# Fitting a minibinder to a DUF4286 family protein

A valine on a helix, flanked by charged residues, marks this site on the target, a DUF4286 family protein from a Chloroflexota bacterium. The binder is an 81-residue minibinder. All structures and outcomes here are computed predictions, not measurements, and real binding may differ.

Target sequence: MAKYVFVVLSNSVSDDVDDEFNEWYSGIHVPDFLQFDSVLSARRFTRAEHQFLPSDDALGRRYLAIYEVETDDPAALFEDVHAARVDGRIRPTETIQRDPPPITMLFELTEGPVS

Starting binder: SMFEEYGLSKKEQELLLKILKAFFREAMKNPGASFDELAKLMVEAYKKKVKENPGFSEEELEKIFDASYDAMVDYYLNPDA

The two are predicted to dock like this:
């Protein structure tokens, strides 16, 4: 089986719903996503105030979710994840910004921990 | 869920999921697909799975199509992951 991280960058629709968004994300969305056997763990991050380089926020997203994924068939996993949004196994929120949409990307592990 | 929104029977839900999985498989091969391109893929997936799974009335098929189309729209607009 190959190992991946699935990366999701997102925003709430406004500061007014930020607490509701974060409560949903951590308390509902992450547990729903972890029900897939291929999804081993999840971590959530908030964009830090200080960055390595001074720049405009080019990605425009405040929140990051990183899921560790191990699977022989990531396409089949994502097909089932999309189906799970339809059949209710993954519960939605009205508080997530959809315009612009979340940025998602799957990265395959190239090298294990280096220390 | 689309199941609740459209009041689908278990048989209808099973066909909808077959259509959607076929659609998602093709859609994921086409990153950056336009709305029109996704709509075409959805119609193709619908027609294929309906042909493979006979025994639905015109009324049932209309509900399944509408739910399939709404799921395609949600996929295009809202990748909650």
């Amino acid at each position: 089986m190959a190992k991946y991280v699935f990366v999701v960058l997102s925003n709430s629709v406004s500061d007014d719903v930020d607490d509701e968004f974060n409560e949903w994300y951590s308390g509902i969305h992450v547990p729903d996503f972890l029900q897939f056997d291929s999804v081993l763990s999840a971590r959530r991050f908030t964009r830090a105030e200080h960055q390595f380089l001074p720049s405009d926020d080019a990605l425009g997203r405040r929140y990051l979710a990183i899921y560790e994924v191990e699977t022989d068939d990531p396409a089949a996993l994502f097909e089932d994840v999309h189906a799970a949004r339809v059949d209710g196994r993954i519960r939605p929120t009205e508080t997530i910004q959809r315009d612009p949409p979340p940025i998602t990307m799957l990265f395959e592990l190239t090298e294990g921990p280096v220390s | 869920s689309m199941f609740e929104e459209y009041g689908l029977s278990k048989k209808e839900q099973e066909l909808l999921l077959k259509i959607l999985k076929a659609f998602f498989r093709e859609a994921m091969k086409n990153p950056g697909a336009s709305f029109d391109e996704l709509a075409k893929l959805m119609v193709e997936a619908y027609k294929k799975k309906v042909k493979e799974n006979p025994g639905f009335s015109e009324e049932e098929l209309e509900k399944i199509f509408d739910a399939s189309y709404d799921a395609m729209v949600d996929y295009y607009l809202n990748p909650d992951a």

That valine is the target's Val86, which the starting binder meets with Met2 and Leu20. The binder's second helix lies along the target's Ala75 to Val86 stretch, while its tail reaches the target's Phe6 and His29.

Each candidate is made from the template, meaning the best design so far. Residues belong to the binder unless marked as the target's.

## Along the target helix

Met2 holds the target's Val86 through packing and a backbone hydrogen bond, while Lys21 grazes the target's Glu79, Asp80 and Ala83. Is Met2Phe with Lys21Arg worth synthesizing for tighter binding?

Yes, likely so: predicted binding improves, and this candidate becomes the template. Phe2 keeps methionine's contacts. Arg21 lies against the target's Glu79 and forms a salt bridge with its Asp80, despite approaching its positive Arg89. Elsewhere, Asp74 pairs with the target's Arg98. Arginine's reach plausibly suits the acidic patch, though neither edit is tested alone.

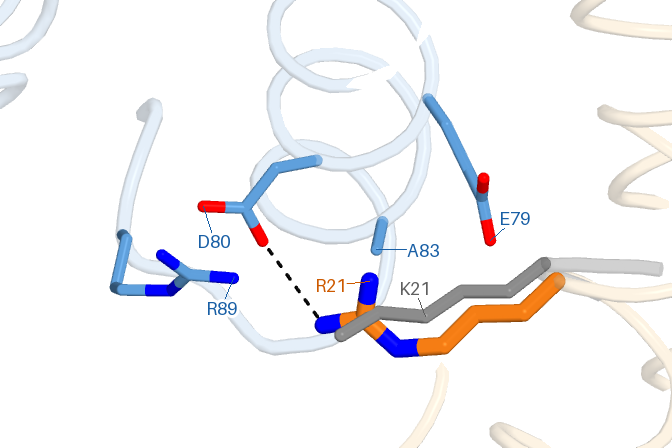
Lys21Arg, with the old side chain gray, the new one orange, and the target's Glu79, Asp80, Ala83 and Arg89 blue. These views use one predicted model apiece and draw its polar contacts as dashes; a bond that most other predictions lack is treated as absent in the text.

Phe3 rests on the target's Val86 and Asp87, and Phe24 on its His82. Are Phe3Tyr and Phe24Gln together harmful or helpful to the complex?

Very harmful, in the prediction. The candidate has no reliable pose, so its contacts cannot be read. Both edits add polarity, which may weaken nonpolar packing.

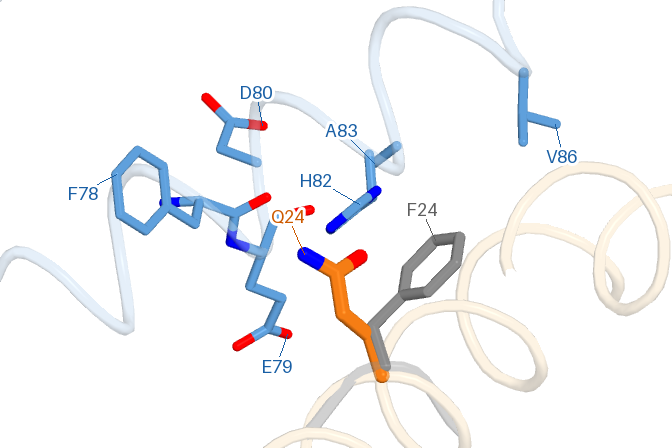
Phe24Gln laid onto the template's pose, near the target's Glu79, His82, Ala83 and Val86.

Leu16 brushes the target's Val86, and Arg25 forms a salt bridge with its Glu79. How do Leu16Ala and Arg25Tyr alter recognition of the target?

Predicted recognition worsens sharply, and no convincing arrangement emerges. Tyrosine cannot replace arginine's charge and alanine fills less space than leucine, so either could be responsible.

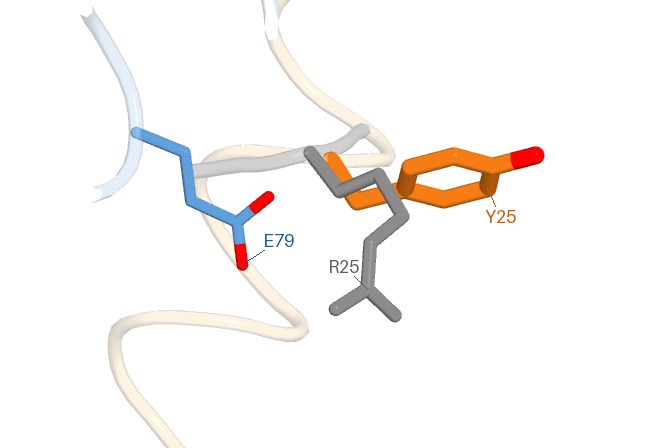
Arg25Tyr laid onto the template's pose, beside the target's Glu79.

Phe3 leans on the target's Val86 and Asp87, and Tyr75, in the fourth helix, on its His82. What is the call on Phe3Trp with Tyr75Gln: keep, cut or indifferent?

Cut; modelled binding is far worse, and the binder's placement is uncertain. Tryptophan may crowd one end of the interface, while glutamine removes a ring from beside the target's histidine.

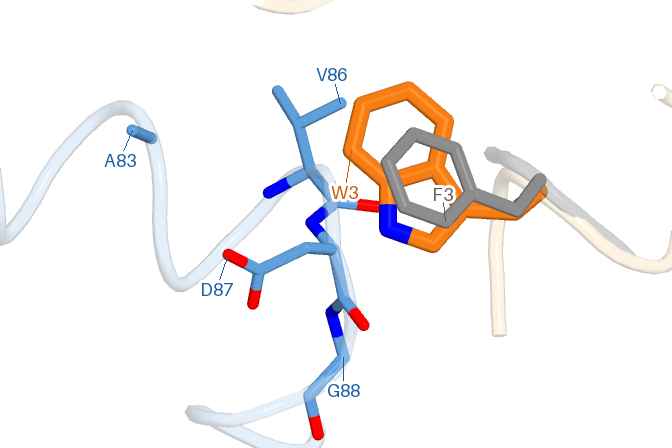
Phe3Trp laid onto the template's pose, with the target's Ala83, Val86, Asp87 and Gly88.

## The tail and its surroundings

Asn78, in the tail, skims the target's Pro101, Pro102 and Thr104. How does Asn78Leu affect the thermodynamic favourability of binding?

It is predicted to go down. Leu78 settles against the target's Arg98, and its backbone hydrogen-bonds to the target's Arg85, but Asp74 loses its salt bridge to that same Arg98. A greasy contact seems a poor exchange for the charge pair.

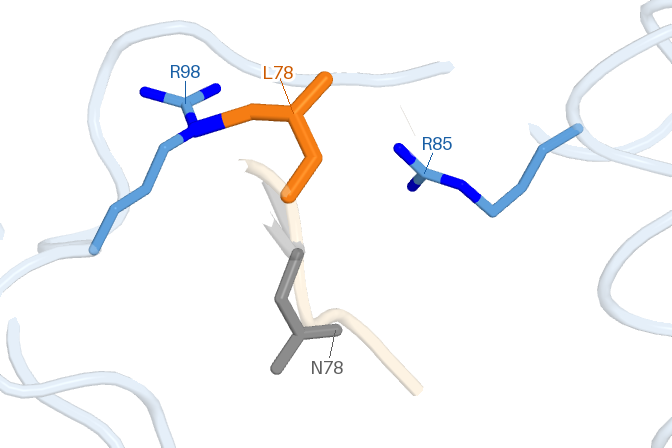
Asn78Leu, with the old binder laid onto the new pose beside the target's Arg85 and Arg98.

Tyr75 sits against the target's His82, and Asn78 only just reaches its Pro101, Pro102 and Thr104. Is Tyr75Phe with Asn78Gly a gain, a loss or a wash?

A large predicted gain, and both edits enter the template. Phe75 keeps the histidine contact. The backbones of Gly78 and Asp74 now hydrogen-bond to the target's Arg98, and that of Ala81 to its Tyr67. Glycine's flexibility may let the tail turn toward these partners, although losing the tyrosine hydroxyl could also contribute.

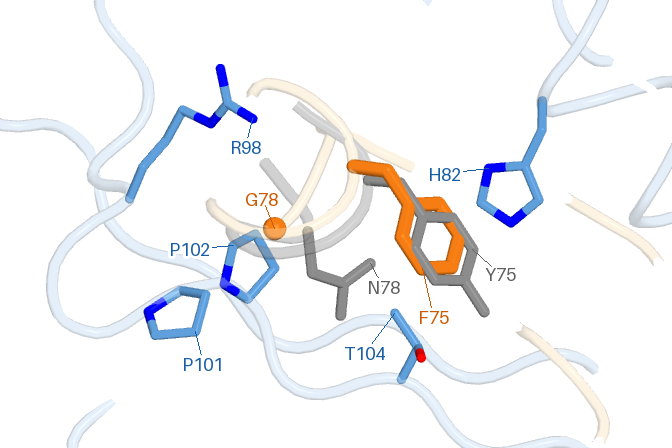
Asn78Gly and Tyr75Phe, with the target's His82, Arg98, Pro101, Pro102 and Thr104.

Pro79 touches the target's Arg85, while the binder's Asp80 pairs with that arginine and meets the target's Trp24. Is Pro79Tyr with Asp80Lys worth making?

No, it is expected to bind much worse. Both new residues merely graze the target's Pro101. Gly78 loses its hydrogen bond, and Ala81 leaves the target's Phe6 and Val8. Reversing a charge beside arginine, or giving up proline's rigidity, probably dislodges the tail.

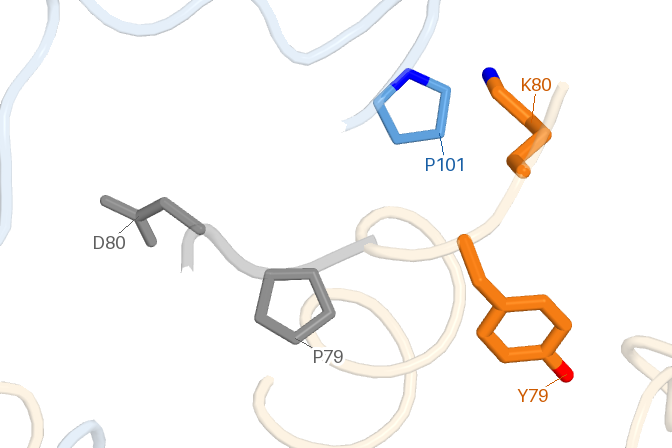
Asp80Lys and Pro79Tyr, with the old binder laid onto the new pose near the target's Pro101.

Phe24 spans the target's His82 and Val86. Ala81 nestles against the target's Phe6 and Val8, with backbone hydrogen bonds to its His29 and Tyr67. Do Phe24Leu and Ala81Ser help or harm the complex?

They greatly harm the modelled complex. Leu24 touches the target's Glu79 and His82 but misses its Val86. Ser81 leaves the nonpolar pair to lie against the target's Tyr25 and His29. Lost hydrophobic packing at either position could explain the result.

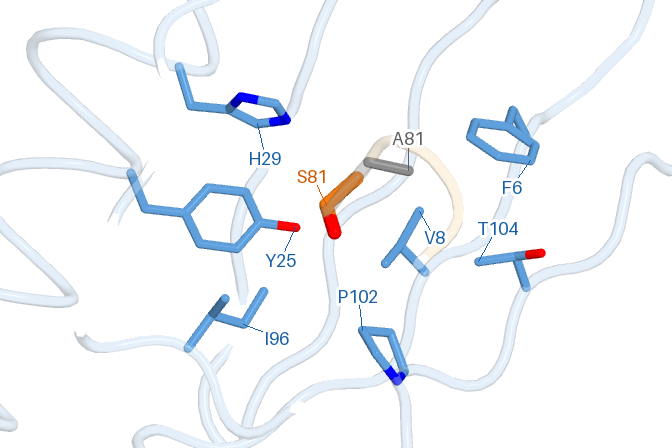
Ala81Ser among the target's Phe6, Val8, Tyr25 and His29.

Met28, in the second helix, covers the target's Phe78 and Glu79, and Gly78's backbone bonds to its Arg98. How do Met28Gln and Gly78Asn change recognition?

Computed recognition becomes far poorer. Gln28 shifts to hydrogen-bond with the backbone of the target's Ala75. Asn78 still bonds to the target's Arg98, but Asp74's backbone no longer does. The new polar contacts apparently fail to repay what is lost.

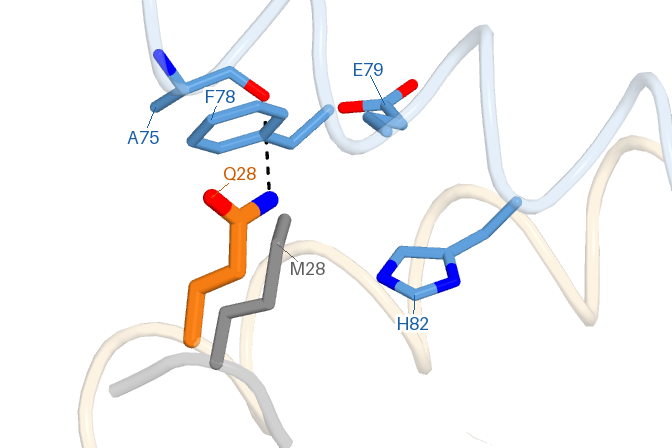
Met28Gln beside the target's Ala75, Phe78, Glu79 and His82.

## The helical face and its edges

Leu17 presses on the target's Val86, which Ala71 lightly touches. Should Leu17Phe with Ala71Pro be kept, cut or treated with indifference?

Cut; predicted binding falls steeply, with no dependable pose. Proline may disrupt the fourth helix, and phenylalanine may be too bulky for leucine's place.

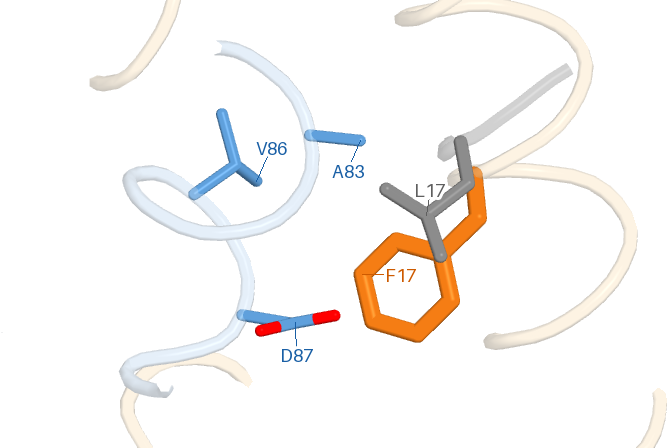
Leu17Phe near the target's Ala83, Val86 and Asp87.

Phe24 contacts the target's His82 and Val86, while Asp74 forms salt bridges with its Arg85 and Arg98. What do Phe24Tyr and Asp74Trp do to the favourability of binding?

It drops a long way in the prediction. Tyr24 hydrogen-bonds to the backbone of the target's His82 but leaves its Val86. Trp74 lies on the target's Arg85 and Pro92, giving up the salt bridges and the backbone bond to its Arg98. The missing charge is a plausible cause, though not an isolated one.

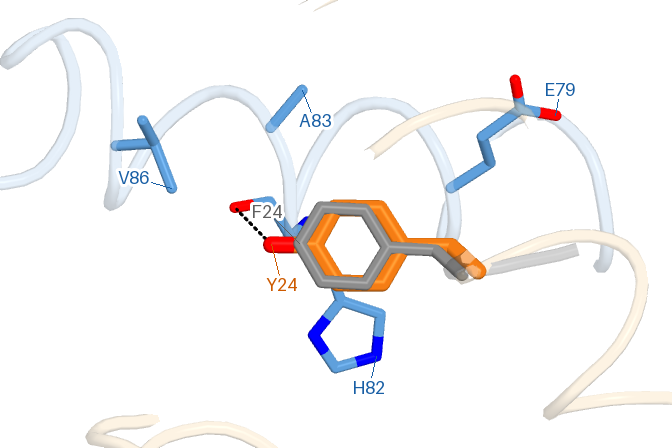
Phe24Tyr with the target's Glu79, His82, Ala83 and Val86.

Leu16 makes only glancing contact with the target's Val86. As a quick check, is Leu16Val a gain, a loss or a wash?

A large computed loss. Val16 has no lasting target contact, Ser1 leaves the target's Asp87, and Phe2 loses its backbone bond to the target's Val86. Leucine's length may support the packing that positions the first helix.

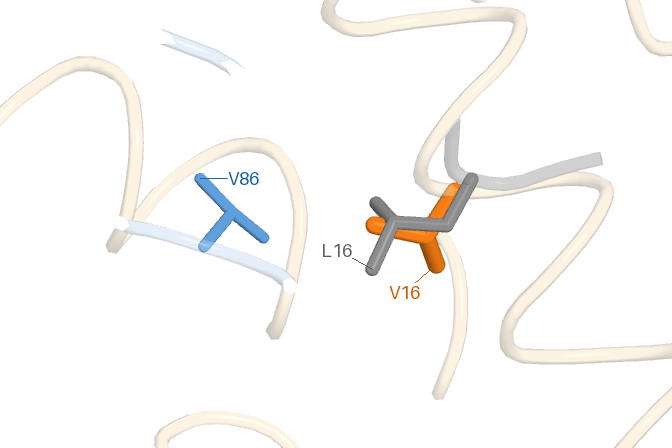
Leu16Val and the target's Val86.

Leu16 borders the target's Val86, and Phe24 lies across that valine and the target's His82. Does Leu16Ser with Phe24Gly merit synthesis?

No, it is predicted to bind far worse, and its pose is unresolved. Both edits remove nonpolar bulk and favor a helix less, so the second helix itself may suffer.

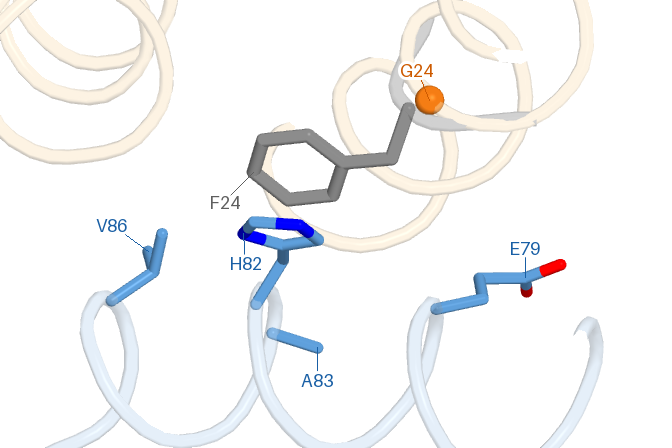
Phe24Gly laid onto the template's pose, facing the target's Glu79, His82, Ala83 and Val86.

Phe3 meets the target's Val86 and Asp87, and Met28 its Phe78 and Glu79. Are Phe3Gln and Met28Gln helpful or harmful?

Strongly harmful to predicted binding. Gln3 retains only the target's Asp87, Gln28 trades its packing for a bond to the backbone of the target's Ala75, and Arg21 loses a salt bridge with the target's Glu79. Glutamine seems a poor cover for these nonpolar surfaces.

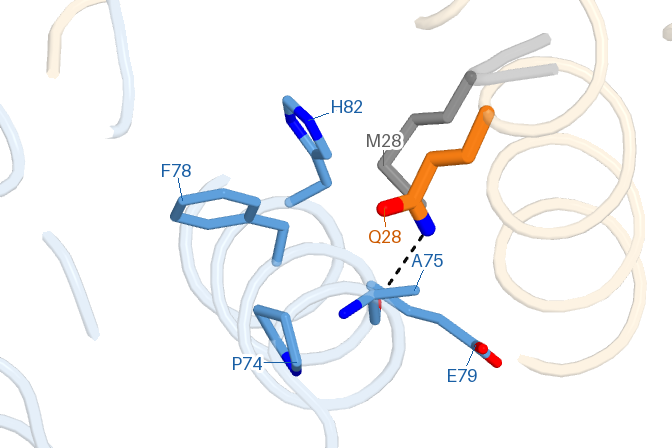
Met28Gln near the target's Pro74, Ala75, Phe78 and Glu79.

Phe2 grips the target's Val86, and Pro79 rests on its Arg85. How does recognition respond to Phe2Trp with Pro79Glu?

It is expected to worsen greatly. Trp2 keeps the same contacts, and the binder's new Glu79 gains a salt bridge to the target's Arg85 and a hydrogen bond to its His82. Phe24 slips off the target's Val86, but otherwise the contacts do not explain the result.

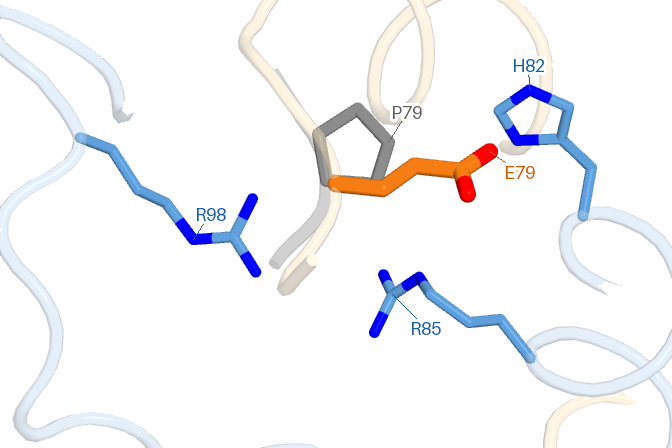
Pro79Glu with the target's His82, Arg85 and Arg98.

## Around the target's Val86

Leu20, in the second helix, bears directly on the target's Val86. What is the verdict on Leu20Ala: keep, cut or indifferent?

Keep; predicted binding improves, and this candidate becomes the template. Ala20 hardly reaches the valine, but Leu16 now packs against it, Leu17 adds the target's Asp87, and Phe2 adds its Arg85. The smaller side chain probably lets its neighbours settle closer.

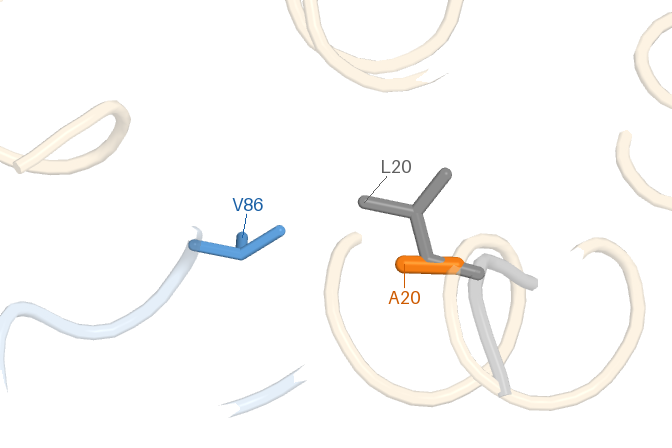
Leu20Ala beside the target's Val86.

Ala71 grazes the target's Val86, and Ala81 tucks against its Phe6 and Val8. Do Ala71Tyr and Ala81His raise or lower the favourability of binding?

They lower it markedly, as modelled. Tyr71 packs against the valine, and His81 gains a backbone bond to the target's Tyr25 but loses the target's Val8. Arg21 no longer packs against the target's Asp80 and Ala83, suggesting that added bulk unsettles the fit.

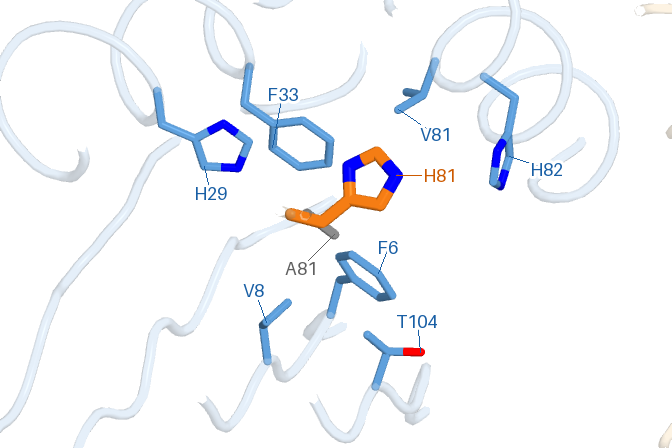
Ala81His among the target's Phe6, Val8, His29 and Phe33.

Leu17 fits against the target's Val86 and Asp87. Is Leu17Tyr worth synthesizing for a tighter complex?

No, its predicted binding is far weaker, with no trustworthy placement. Like the earlier candidate carrying phenylalanine here, it suggests there is too little room for an aromatic ring.

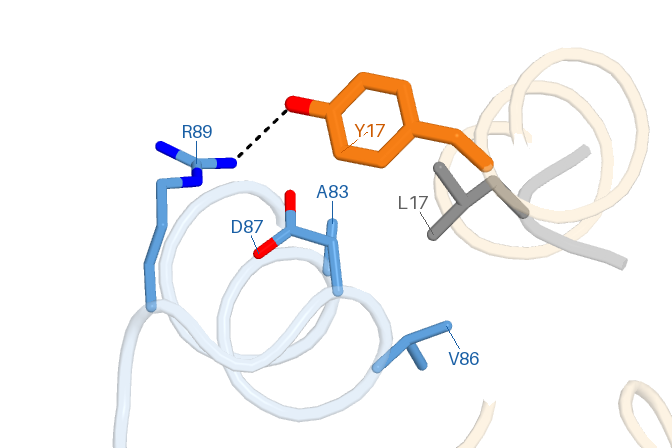
Leu17Tyr with the target's Ala83, Val86, Asp87 and Arg89.

Phe24 covers the target's His82, Ala83 and Val86. Does Phe24Trp harm or help the complex?

It does considerable harm in the prediction. The tryptophan keeps those partners and adds the target's Glu79, but Arg21 stops packing there, Phe2 leaves the target's Arg85, and Leu17 leaves its Asp87. The larger ring seems to gain contact at its neighbours' expense.

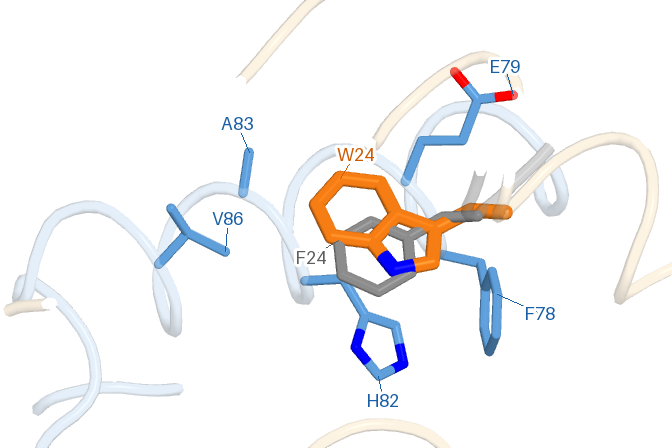
Phe24Trp against the target's Phe78, Glu79, His82, Ala83 and Val86.

## The whole interface

The best design carries Met2Phe, Leu20Ala, Lys21Arg, Tyr75Phe and Asn78Gly. It is predicted to bind far better than the start, with a confidently modelled interface.

Final binder: SFFEEYGLSKKEQELLLKIARAFFREAMKNPGASFDELAKLMVEAYKKKVKENPGFSEEELEKIFDASYDAMVDFYLGPDA

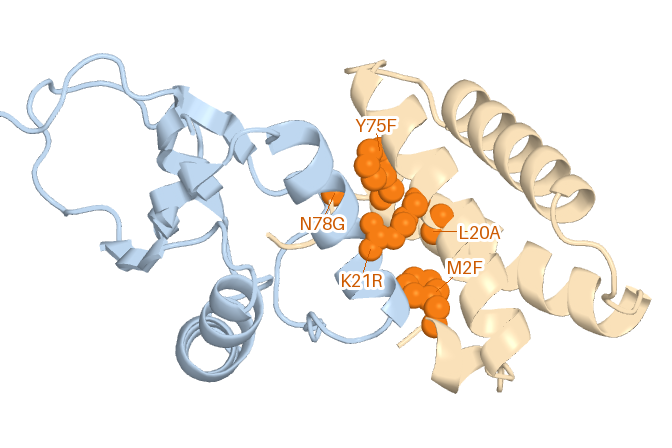
The final complex, with the target pale blue, the binder pale orange, and side chains that differ from the start as orange spheres.

What does this target want from a binder?

The predictions favor a closely fitted nonpolar surface over the target's Phe78, His82, Val86 and Asp87, supplied by Phe2, Phe3, Leu16, Leu17, Phe24, Met28 and Phe75, with a small alanine at position 20. They also favor complementary charges: Arg21 and Arg25 at the target's Glu79 and Asp80 patch, and the binder's Asp74 and Asp80 at the target's Arg85 and Arg98 patch. The preferred tail has glycine at 78 for backbone hydrogen bonding, proline at 79, and a small nonpolar residue at 81 against the target's Phe6 and Val8.

Single edits argue against valine at 16, tyrosine at 17, tryptophan at 24 and leucine at 78. Paired edits warn, less specifically, against polar replacements on the nonpolar face, proline within a helix and broken charge pairs. An added contact is not enough for better predicted binding here, so judge each edit by what its neighbours gain or lose as well.